The target is a RelE/ParE family toxin from a type II toxin-antitoxin system of a Betaproteobacteria bacterium, and the binder is a 126-residue nanobody (VHH).

Target sequence: MTRRVILRERAQNDLRSAFEWYESQRRGLGEAFLAAVGERLESIAAFPNANPVIWREMRRAIVSRFPYLVFYIPKAERIDVLAVLHHARNPADWPSR

Starting nanobody: QVQLQESGGGLVQAGGSLRLSCAASGNISSVKAMGWYRQAPGKERELVASITRDGSTNYADSVKGRFTISRDNAKNTVYLQMNSLKPEDTAVYYCAAGLLVLNNSDGSIDGAIDYWGQGTQVTVSS

Predicted starting complex, target first:
């Protein structure tokens, strides 16, 4: 029994931007990036509390093989993914909710 | 990038049929699901039908039994066969492609990246 994973608008835009950037670098690299994100989201759905809390209820997971972080909040009935950011981004750009 | 080209829209009498086509090109290996949405004047865009890469389909309740979505993998083309058309089906129909499909038990394309066609008008006259 796994909770639904909901990508909030910011996270959707983050993924689109990263996908397009990786594809501009090499055809197929964006597909590999989204596959790695998908694997992480499945892991998050299965073990929502396995990744460290970084602020209040928000947790942060690492995307395998790519320098990206998934920011999410596990809720009672769903998991909200707030953002997907390059790990070099300024922490001030991280989501607050 | 994924490019989507719709065709097959037009004017049809109630009770008639149309077949919409959506050809995908570009980074199509990344596409996990494709589908059709529609938007009538003054209404929000709604899912009509979707099909995943593995062939799973879903339909809006309002079109079940009348519309059939199918895919030709060799042509990277998705079709919407629309039968028994009603004036209420009048809308602009948009092809959409999702690159990441989550929670697809309800058949929606919950992809993180959605590409959209320009839309094709379907008008059903009484």
């Amino acid at each position: 029994m796994t909770r639904r994973v909901i990508l909030r608008e910011r996270a959707q835009n983050d993924l689109r931007s990263a996908f397009e950037w990786y594809e501009s670098q090499r055809r197929g690299l964006g597909e590999a990036f989204l596959a790695a994100v998908g694997e992480r989201l499945e892991s998050i759905a299965a073990f929502p509390n396995a990744n460290p809390v970084i602020w209040r209820e928000m947790r942060r997971a690492i995307v395998s093989r790519f320098p990206y972080l998934v920011f999410y909040i596990p809720k009672a009935e769903r998991i909200d993914v707030l953002a997907v950011l390059h790990h070099a981004r300024n922490p001030a750009d991280w989501p607050s909710r | 990038q994924v490019q989507l080209q719709e065709s097959g829209g037009g004017l049809v009498q109630a009770g008639g049929s149309l077949r919409l086509s959506c050809a995908a090109s570009g980074n199509i290996s990344s596409v996990k699901a494709m589908g059709w949405y529609r938007q009538a004047p003054g209404k929000e865009r709604e899912l009509v039908a979707s099909i995943t890469r593995d062939g799973s389909t879903n339909y809006a309740d309002s079109v079940k039994g009348r519309f059939t979505i199918s895919r030709d993998n060799a042509k990277n083309t998705v079709y919407l066969q629309m039968n028994s058309l009603k004036p209420e089906d009048t809308a602009v129909y948009y092809c959409a492609a999702g690159l990441l499909v989550l929670n697809n038990s309800d058949g929606s394309i919950d992809g993180a990246i959605d590409y959209w066609g320009q839309g094709t008008q379907v008008t059903v006259s009484s």

The target site spans an N-terminal loop (T2, R3, R4), a strand (V5, L7) and helical residues from Q12 to A45. Numbering is sequential along each chain, not by an antibody scheme. All structures, and all judgments of whether binding rises, falls or holds, are computed rather than measured. Mutations are always in the nanobody, and each mutant is compared with its parent, the best design up to that point.

## N103Q and I113R

With N103Q and I113R in CDR3, the mutant is predicted to bind less strongly than the parent, here the starting design. Neither molecule settles into a reliable pose, so contacts cannot explain the difference.

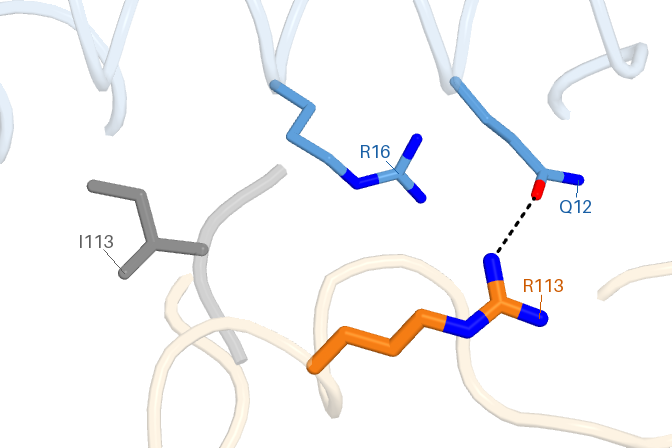
I113R near target Q12 and R16, with the old binder laid onto the new pose, the old side chain gray, the new one orange and target residues blue. Dashes in these pictures mark polar contacts in a single prediction; the text follows the consensus of the predictions, so the two can differ.

## S30H and Y115M

Where S30H is made in CDR1 and Y115M in CDR3, predicted affinity slips. The placement on the target remains uncertain, and the effects of the two mutations cannot be separated.

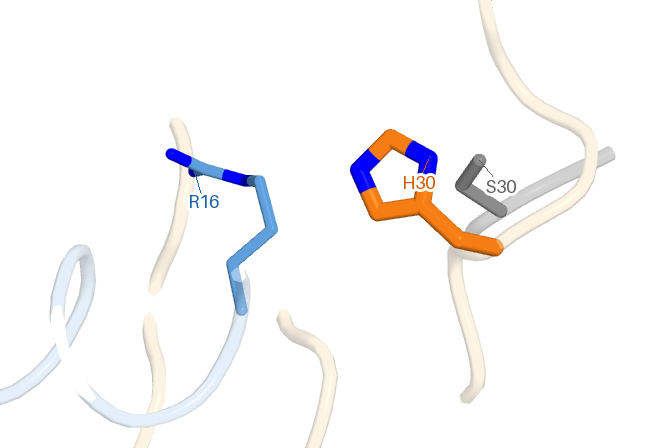
S30H near target R16, with the old binder laid onto the new pose.

## G26L

According to the prediction, the CDR1 mutant G26L binds about as well as the parent. Replacing flexible glycine with leucine yields no dependable pose, and the starting design remains the parent.

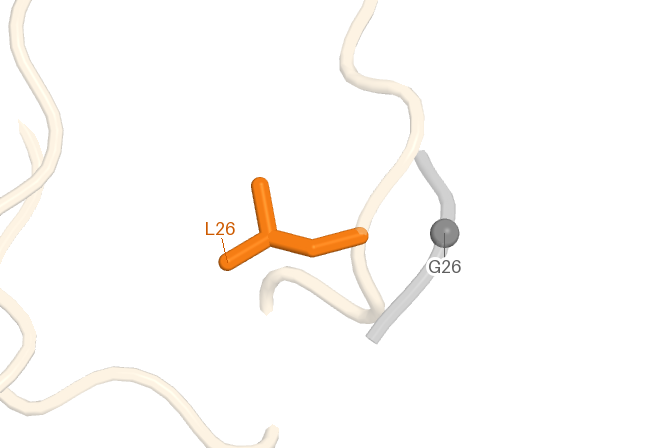
G26L, with no target residue close enough to be drawn.

## D114F

With D114F in CDR3, computed binding goes up sharply, and this mutant becomes the parent. A defined pose emerges, in which the F114 backbone hydrogen-bonds to target R16. Such a bond does not require phenylalanine, so it does not explain the size of the gain. Removing a charge or altering the loop's shape may contribute.

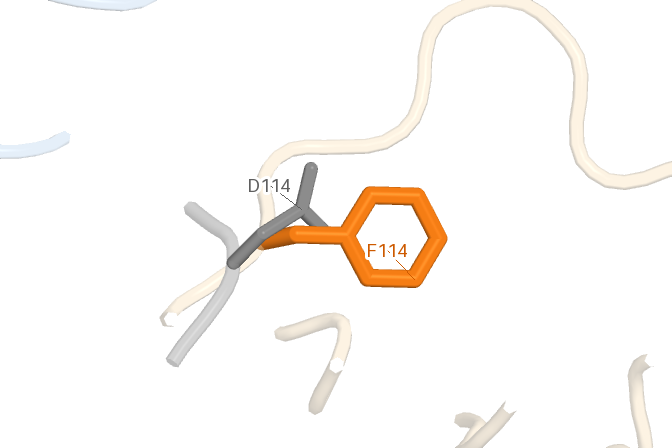
D114F, with no target residue near enough to be shown.

## S30D

The CDR1 mutant S30D is modelled to bind less strongly than the parent. Aspartate rests on target F19 as serine did, but brings a negative charge close to target E23 and E31. Repulsion is the likely cost.

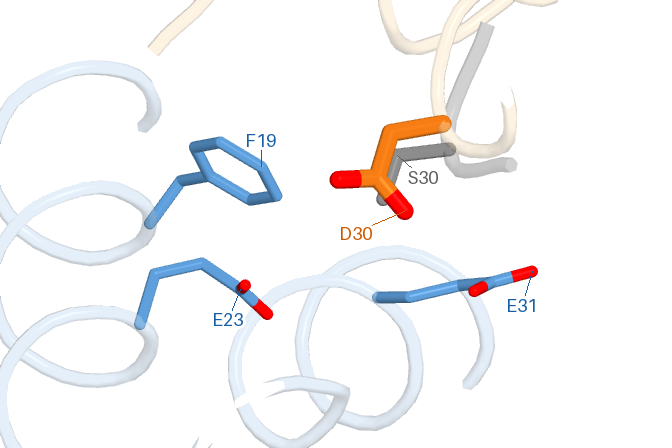
S30D with target F19, E23 and E31.

## G111R

Where G111R is made in CDR3, expected affinity falls. Glycine only grazes target V5 and L7, whereas arginine lies against target I6, and nanobody N103 loses its packing on target R4. The long side chain may disturb how the loop sits along the strand.

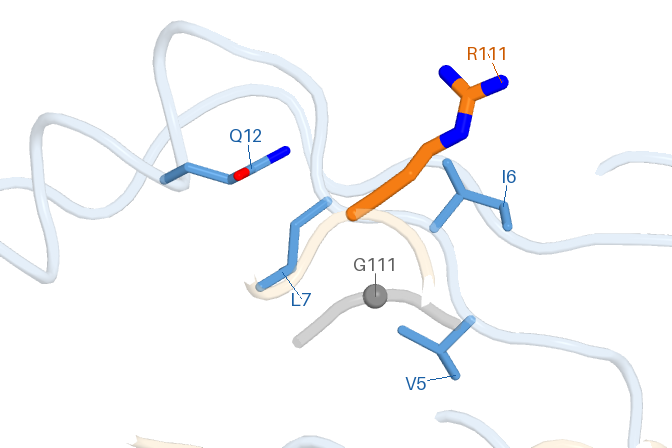
G111R with target V5, I6, L7 and Q12.

## S30R and I113W

The prediction has the S30R/I113W mutant binding worse than the parent, and the pose shifts. In CDR1, residue 30 trades target F19 for E31. In CDR3, isoleucine had packed on target L15 and R16, but tryptophan finds no lasting contact, and nanobody F114 takes over those partners. The indole may be too bulky, although either mutation could be responsible.

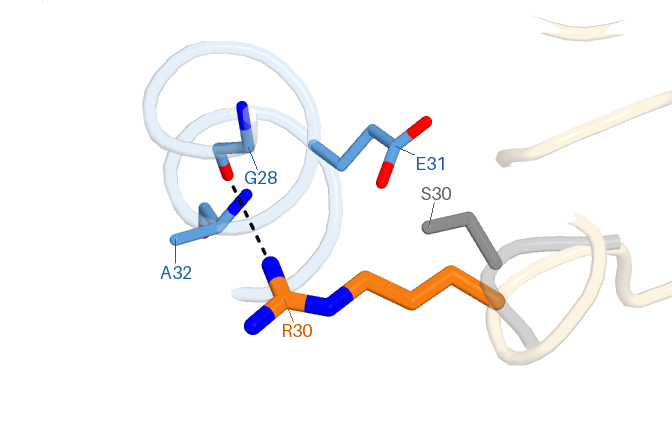
S30R with target G28, E31 and A32, the old binder laid onto the new pose.

## L100Y and D110E

With L100Y and D110E in CDR3, predicted binding goes down. Leucine lightly touches a nonpolar target patch including L34, V37 and L41, and tyrosine does not stay on it. Glutamate keeps the salt bridge to target R4 and adds packing on I6, but nanobody N103 lets go of target R4 and V5. A poor fit of the tyrosine is plausible but not isolated.

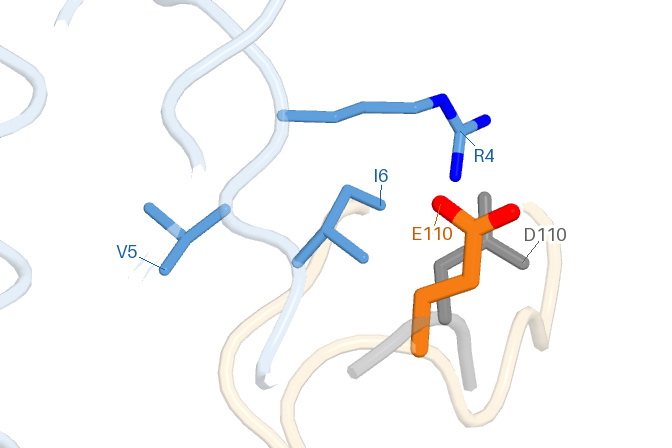
D110E with target R4, V5 and I6.

## L102T

The CDR3 mutant L102T is predicted to bind more weakly than the parent. Leucine packs on target V5, L7 and L41. Threonine keeps V5 and L7 and hydrogen-bonds to the V5 backbone, but no longer reaches L41. The new bond apparently does not repay the lost hydrophobic packing.

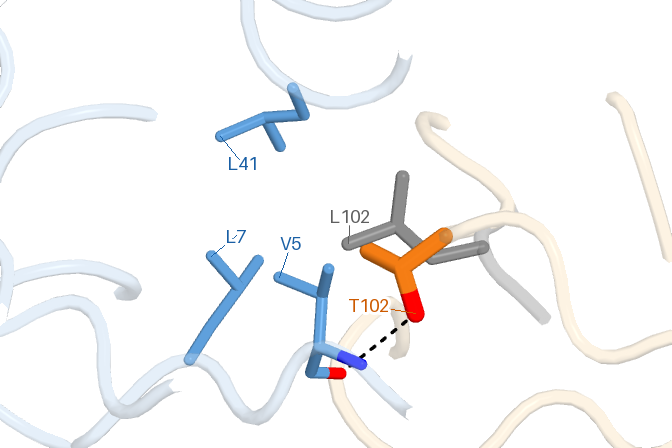
L102T with target V5, L7 and L41.

## I113T

Where I113T is made in CDR3, modelled affinity slips. Packing on target L15 and R16 gives way to a light touch on Q12 and R16. Nanobody F114 gains packing on target L15, R16 and L34, without making up the difference. Threonine is probably too short and polar for this spot.

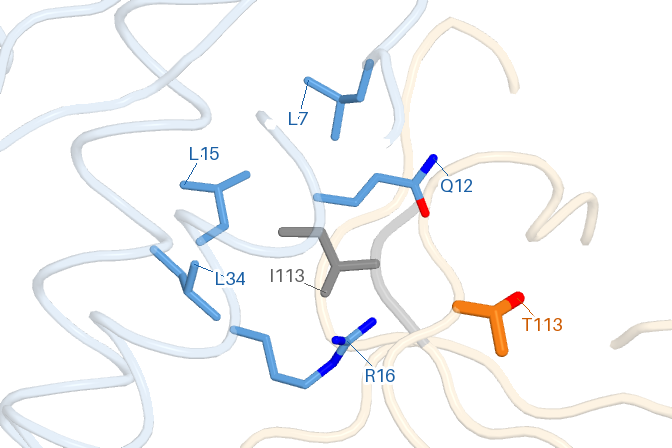
I113T with target L7, Q12, L15, R16 and L34.

## N104Y and I113L

According to the prediction, the CDR3 mutant N104Y/I113L binds better than the parent, and both mutations are carried forward. Asparagine had no stable partner, whereas tyrosine packs on target T2, R4 and A45 and hydrogen-bonds to the V5 backbone. Leucine keeps target L15 and R16 and adds L7, Q12 and L34, perhaps because it branches farther from the backbone than isoleucine.

Nearby, nanobody L102 gains target G38 and E42, and N103 moves from target R4 and V5 to a backbone hydrogen bond with E42. The salt bridge from nanobody D110 to target R4 is lost. Either mutation, or both, may supply the gain.

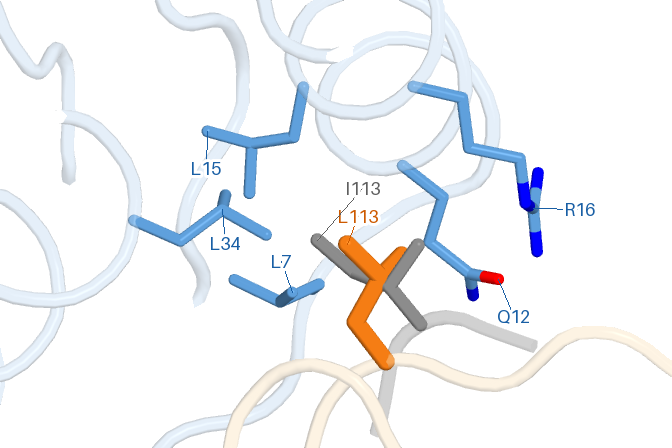
I113L with target L7, Q12, L15, R16 and L34.

## N27Y and Y104W

With N27Y in CDR1 and Y104W in CDR3, computed binding goes down. Y27 keeps target E23 and adds F19, but W104 holds none of the tyrosine's contacts. Tryptophan is larger and lacks the hydroxyl, which suggests that an aromatic ring alone is not enough here.

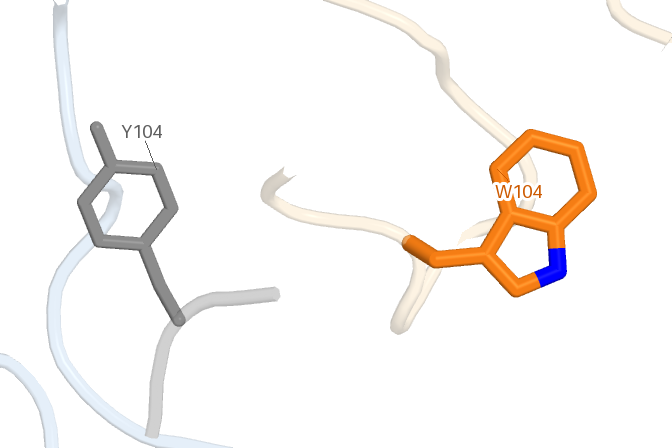
Y104W, with the old binder laid onto the new pose and no target residue close enough to be drawn.

## A112E and L113I

The CDR3 mutant A112E/L113I is expected to bind far less strongly than the parent. Glutamate, like alanine, only skims target L7. Isoleucine gives up the leucine's broad packing and merely brushes target R16. The pose shifts, and nanobody L102 leaves target G38 and E42. Losing leucine is a likely cause, though a new charge beside nonpolar L7 may add to it.

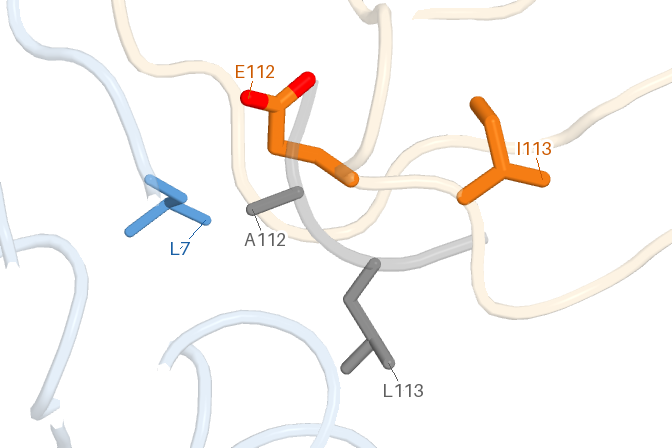
L113I and A112E with target L7, the old binder laid onto the new pose.

## Y104N and F114A

Where Y104N and F114A are made in CDR3, predicted affinity drops. A114 retains the backbone hydrogen bond to target R16, but N104 loses all the tyrosine's contacts. Nanobody L102 and N103 withdraw from target E42, and N103 returns to target R4 and V5. Y104 may help hold this stretch in place, although a cost from F114A cannot be excluded.

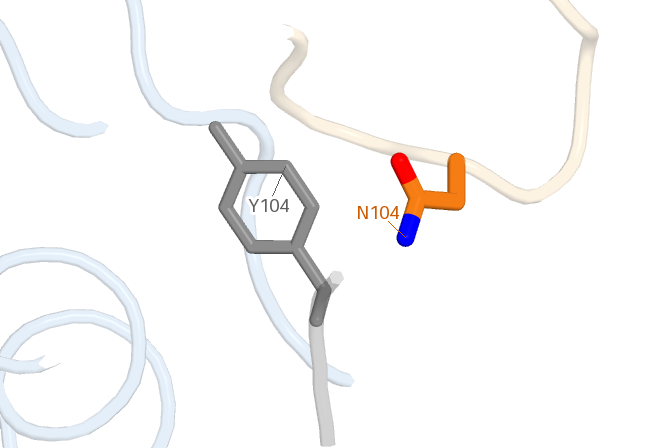
Y104N, with the old binder laid onto the new pose and no target residue near enough to be shown.

## G98S and D110Y

The prediction has the CDR3 mutant G98S/D110Y binding far better than the parent, and it becomes the new parent. Residue 98 has no persistent target contact before or after, so any effect is probably on loop shape. Aspartate 110 had only grazed target R4, whereas tyrosine packs on it, as suits an aromatic ring beside arginine.

Hydrogen bonds form from nanobody S30 to target E31, from N103 to target E42 and from the A112 backbone to target Q12. Target R4 loses its salt bridge to nanobody D106 and its hydrogen bond to S108. The gain cannot be assigned to either mutation alone.

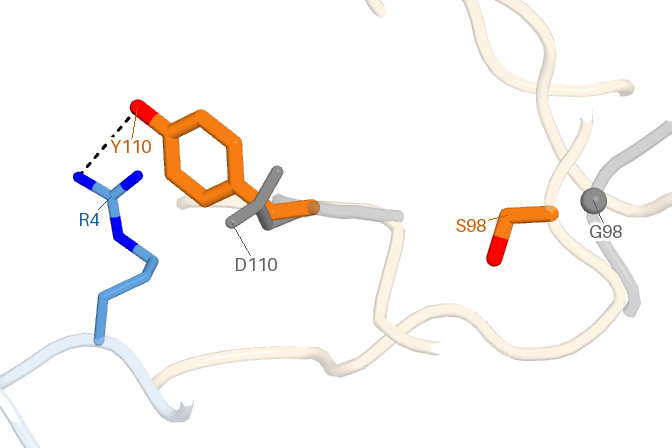
D110Y and G98S with target R4.

## S30G and L102F

With S30G in CDR1 and L102F in CDR3, modelled binding goes down steeply. Glycine gives up the packing on target F19 and the hydrogen bond to E31. Phenylalanine keeps target V5 and L41 and reaches M1, but leaves G38 and E42. Nanobody N103, Y104 and S105 each lose a contact as well, suggesting that the ring displaces its neighbors. Both mutations may contribute.

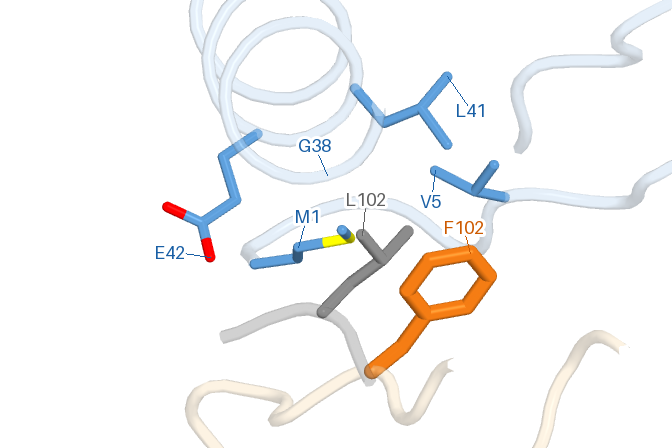
L102F with target M1, V5, G38, L41 and E42.

## L99A and Y110T

The CDR3 mutant L99A/Y110T is predicted to bind much less strongly than the parent. In the parent, L99 packs on target F19 and L34, and Y110 on target R4. With both shortened, the complex no longer has a reliable pose, plausibly because separate parts of the site lose their packing at once.

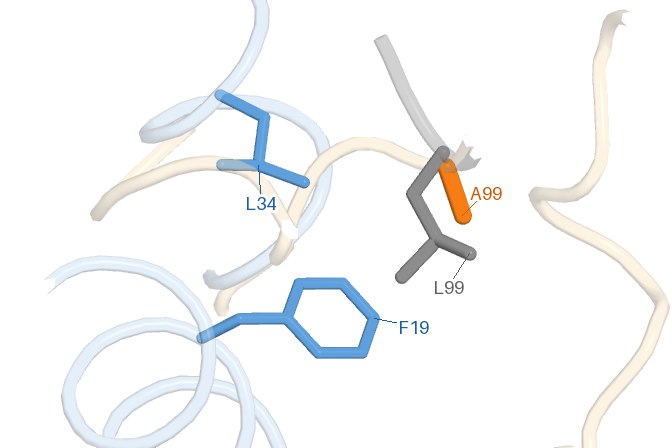
L99A with target F19 and L34, the mutant laid onto the earlier design's pose.

## Y104S and Y115F

Where Y104S and Y115F are made in CDR3, expected affinity falls sharply. Serine keeps none of the Y104 contacts, and nanobody L102 again leaves target G38 and E42. F115 does not maintain the tyrosine's packing on target R16. Serine is probably too small to fill the space at 104, but the hydroxyl lost at 115 may also matter.

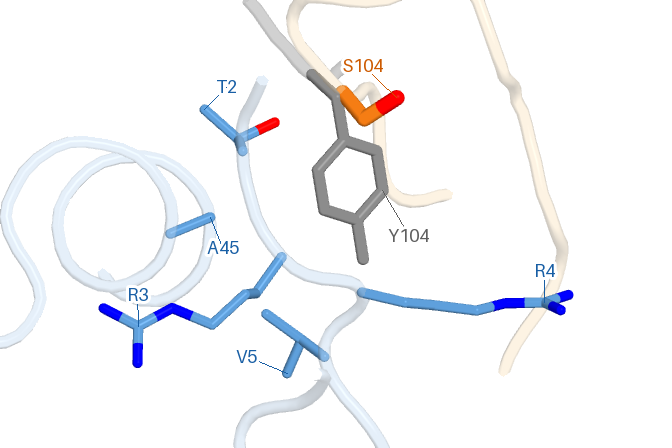
Y104S with target T2, R3, R4, V5 and A45.

## Y110N and L113I

According to the prediction, the CDR3 mutant Y110N/L113I binds far worse than the parent. Asparagine loses target R4, and isoleucine trades packing on target L7, Q12, L15 and L34 for a faint touch on Q12. The pose shifts, as it did with A112E/L113I. This recurrence points to leucine's shape at 113, though the mutation is never tested alone.

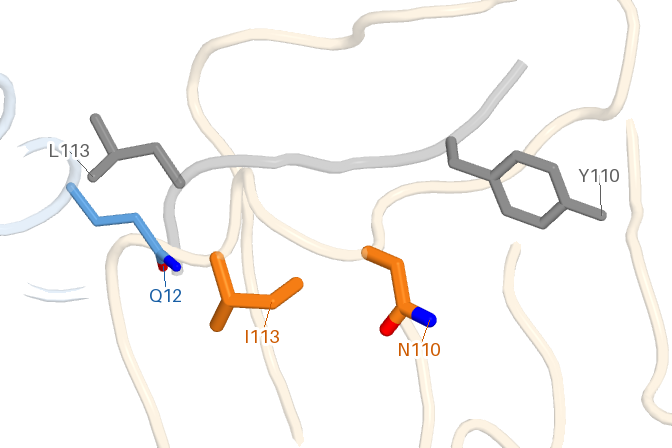
L113I and Y110N with target Q12, the old binder laid onto the new pose.

## What the predictions favor

The best design carries G98S, N104Y, D110Y, I113L and D114F. It is predicted to bind far better than the starting nanobody, with a confidently modelled interface.

Final sequence: QVQLQESGGGLVQAGGSLRLSCAASGNISSVKAMGWYRQAPGKERELVASITRDGSTNYADSVKGRFTISRDNAKNTVYLQMNSLKPEDTAVYYCAASLLVLNYSDGSIYGALFYWGQGTQVTVSS

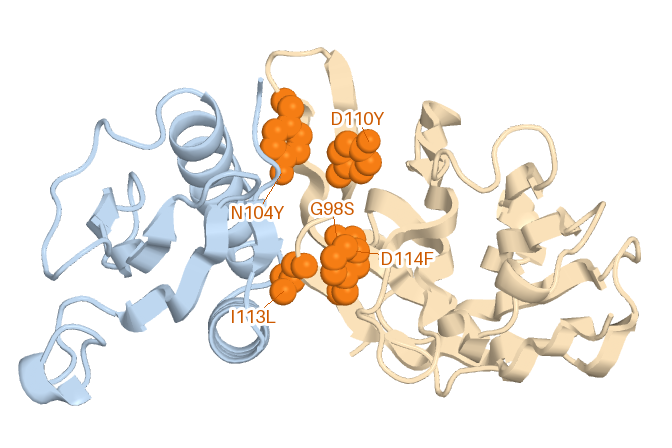
The whole final complex, with the target pale blue, the binder pale orange and side chains that differ from the start as orange spheres.

The predictions favor a CDR3 that covers the target's nonpolar surface with leucines. Nanobody L99 sits on target F19 and L34, L100 on G38, L102 on V5, G38, L41 and E42, and L113 on L7, Q12, L15 and L34. Tyrosines suit the arginine-bearing edges, with nanobody Y104 on target T2, R4 and A45, Y110 on R4 and Y115 on R16. Phenylalanine is favored over aspartate at 114, although only its backbone bonds to the target, at Q12 and R16. Small neutral polar residues supply further hydrogen bonds, from nanobody S30 to target E31, N103 to E42 and S105 to T2.

Single mutants argue against negative charge at nanobody position 30, arginine at 111 and threonine at 102 or 113. Double mutants suggest, less firmly, avoiding bulkier rings at 100, 102, 104 and 113, smaller side chains at 99, 104 and 110, and isoleucine in place of L113. Overall, the models favor closely fitted leucine and tyrosine packing, even where salt bridges to target R4 are given up.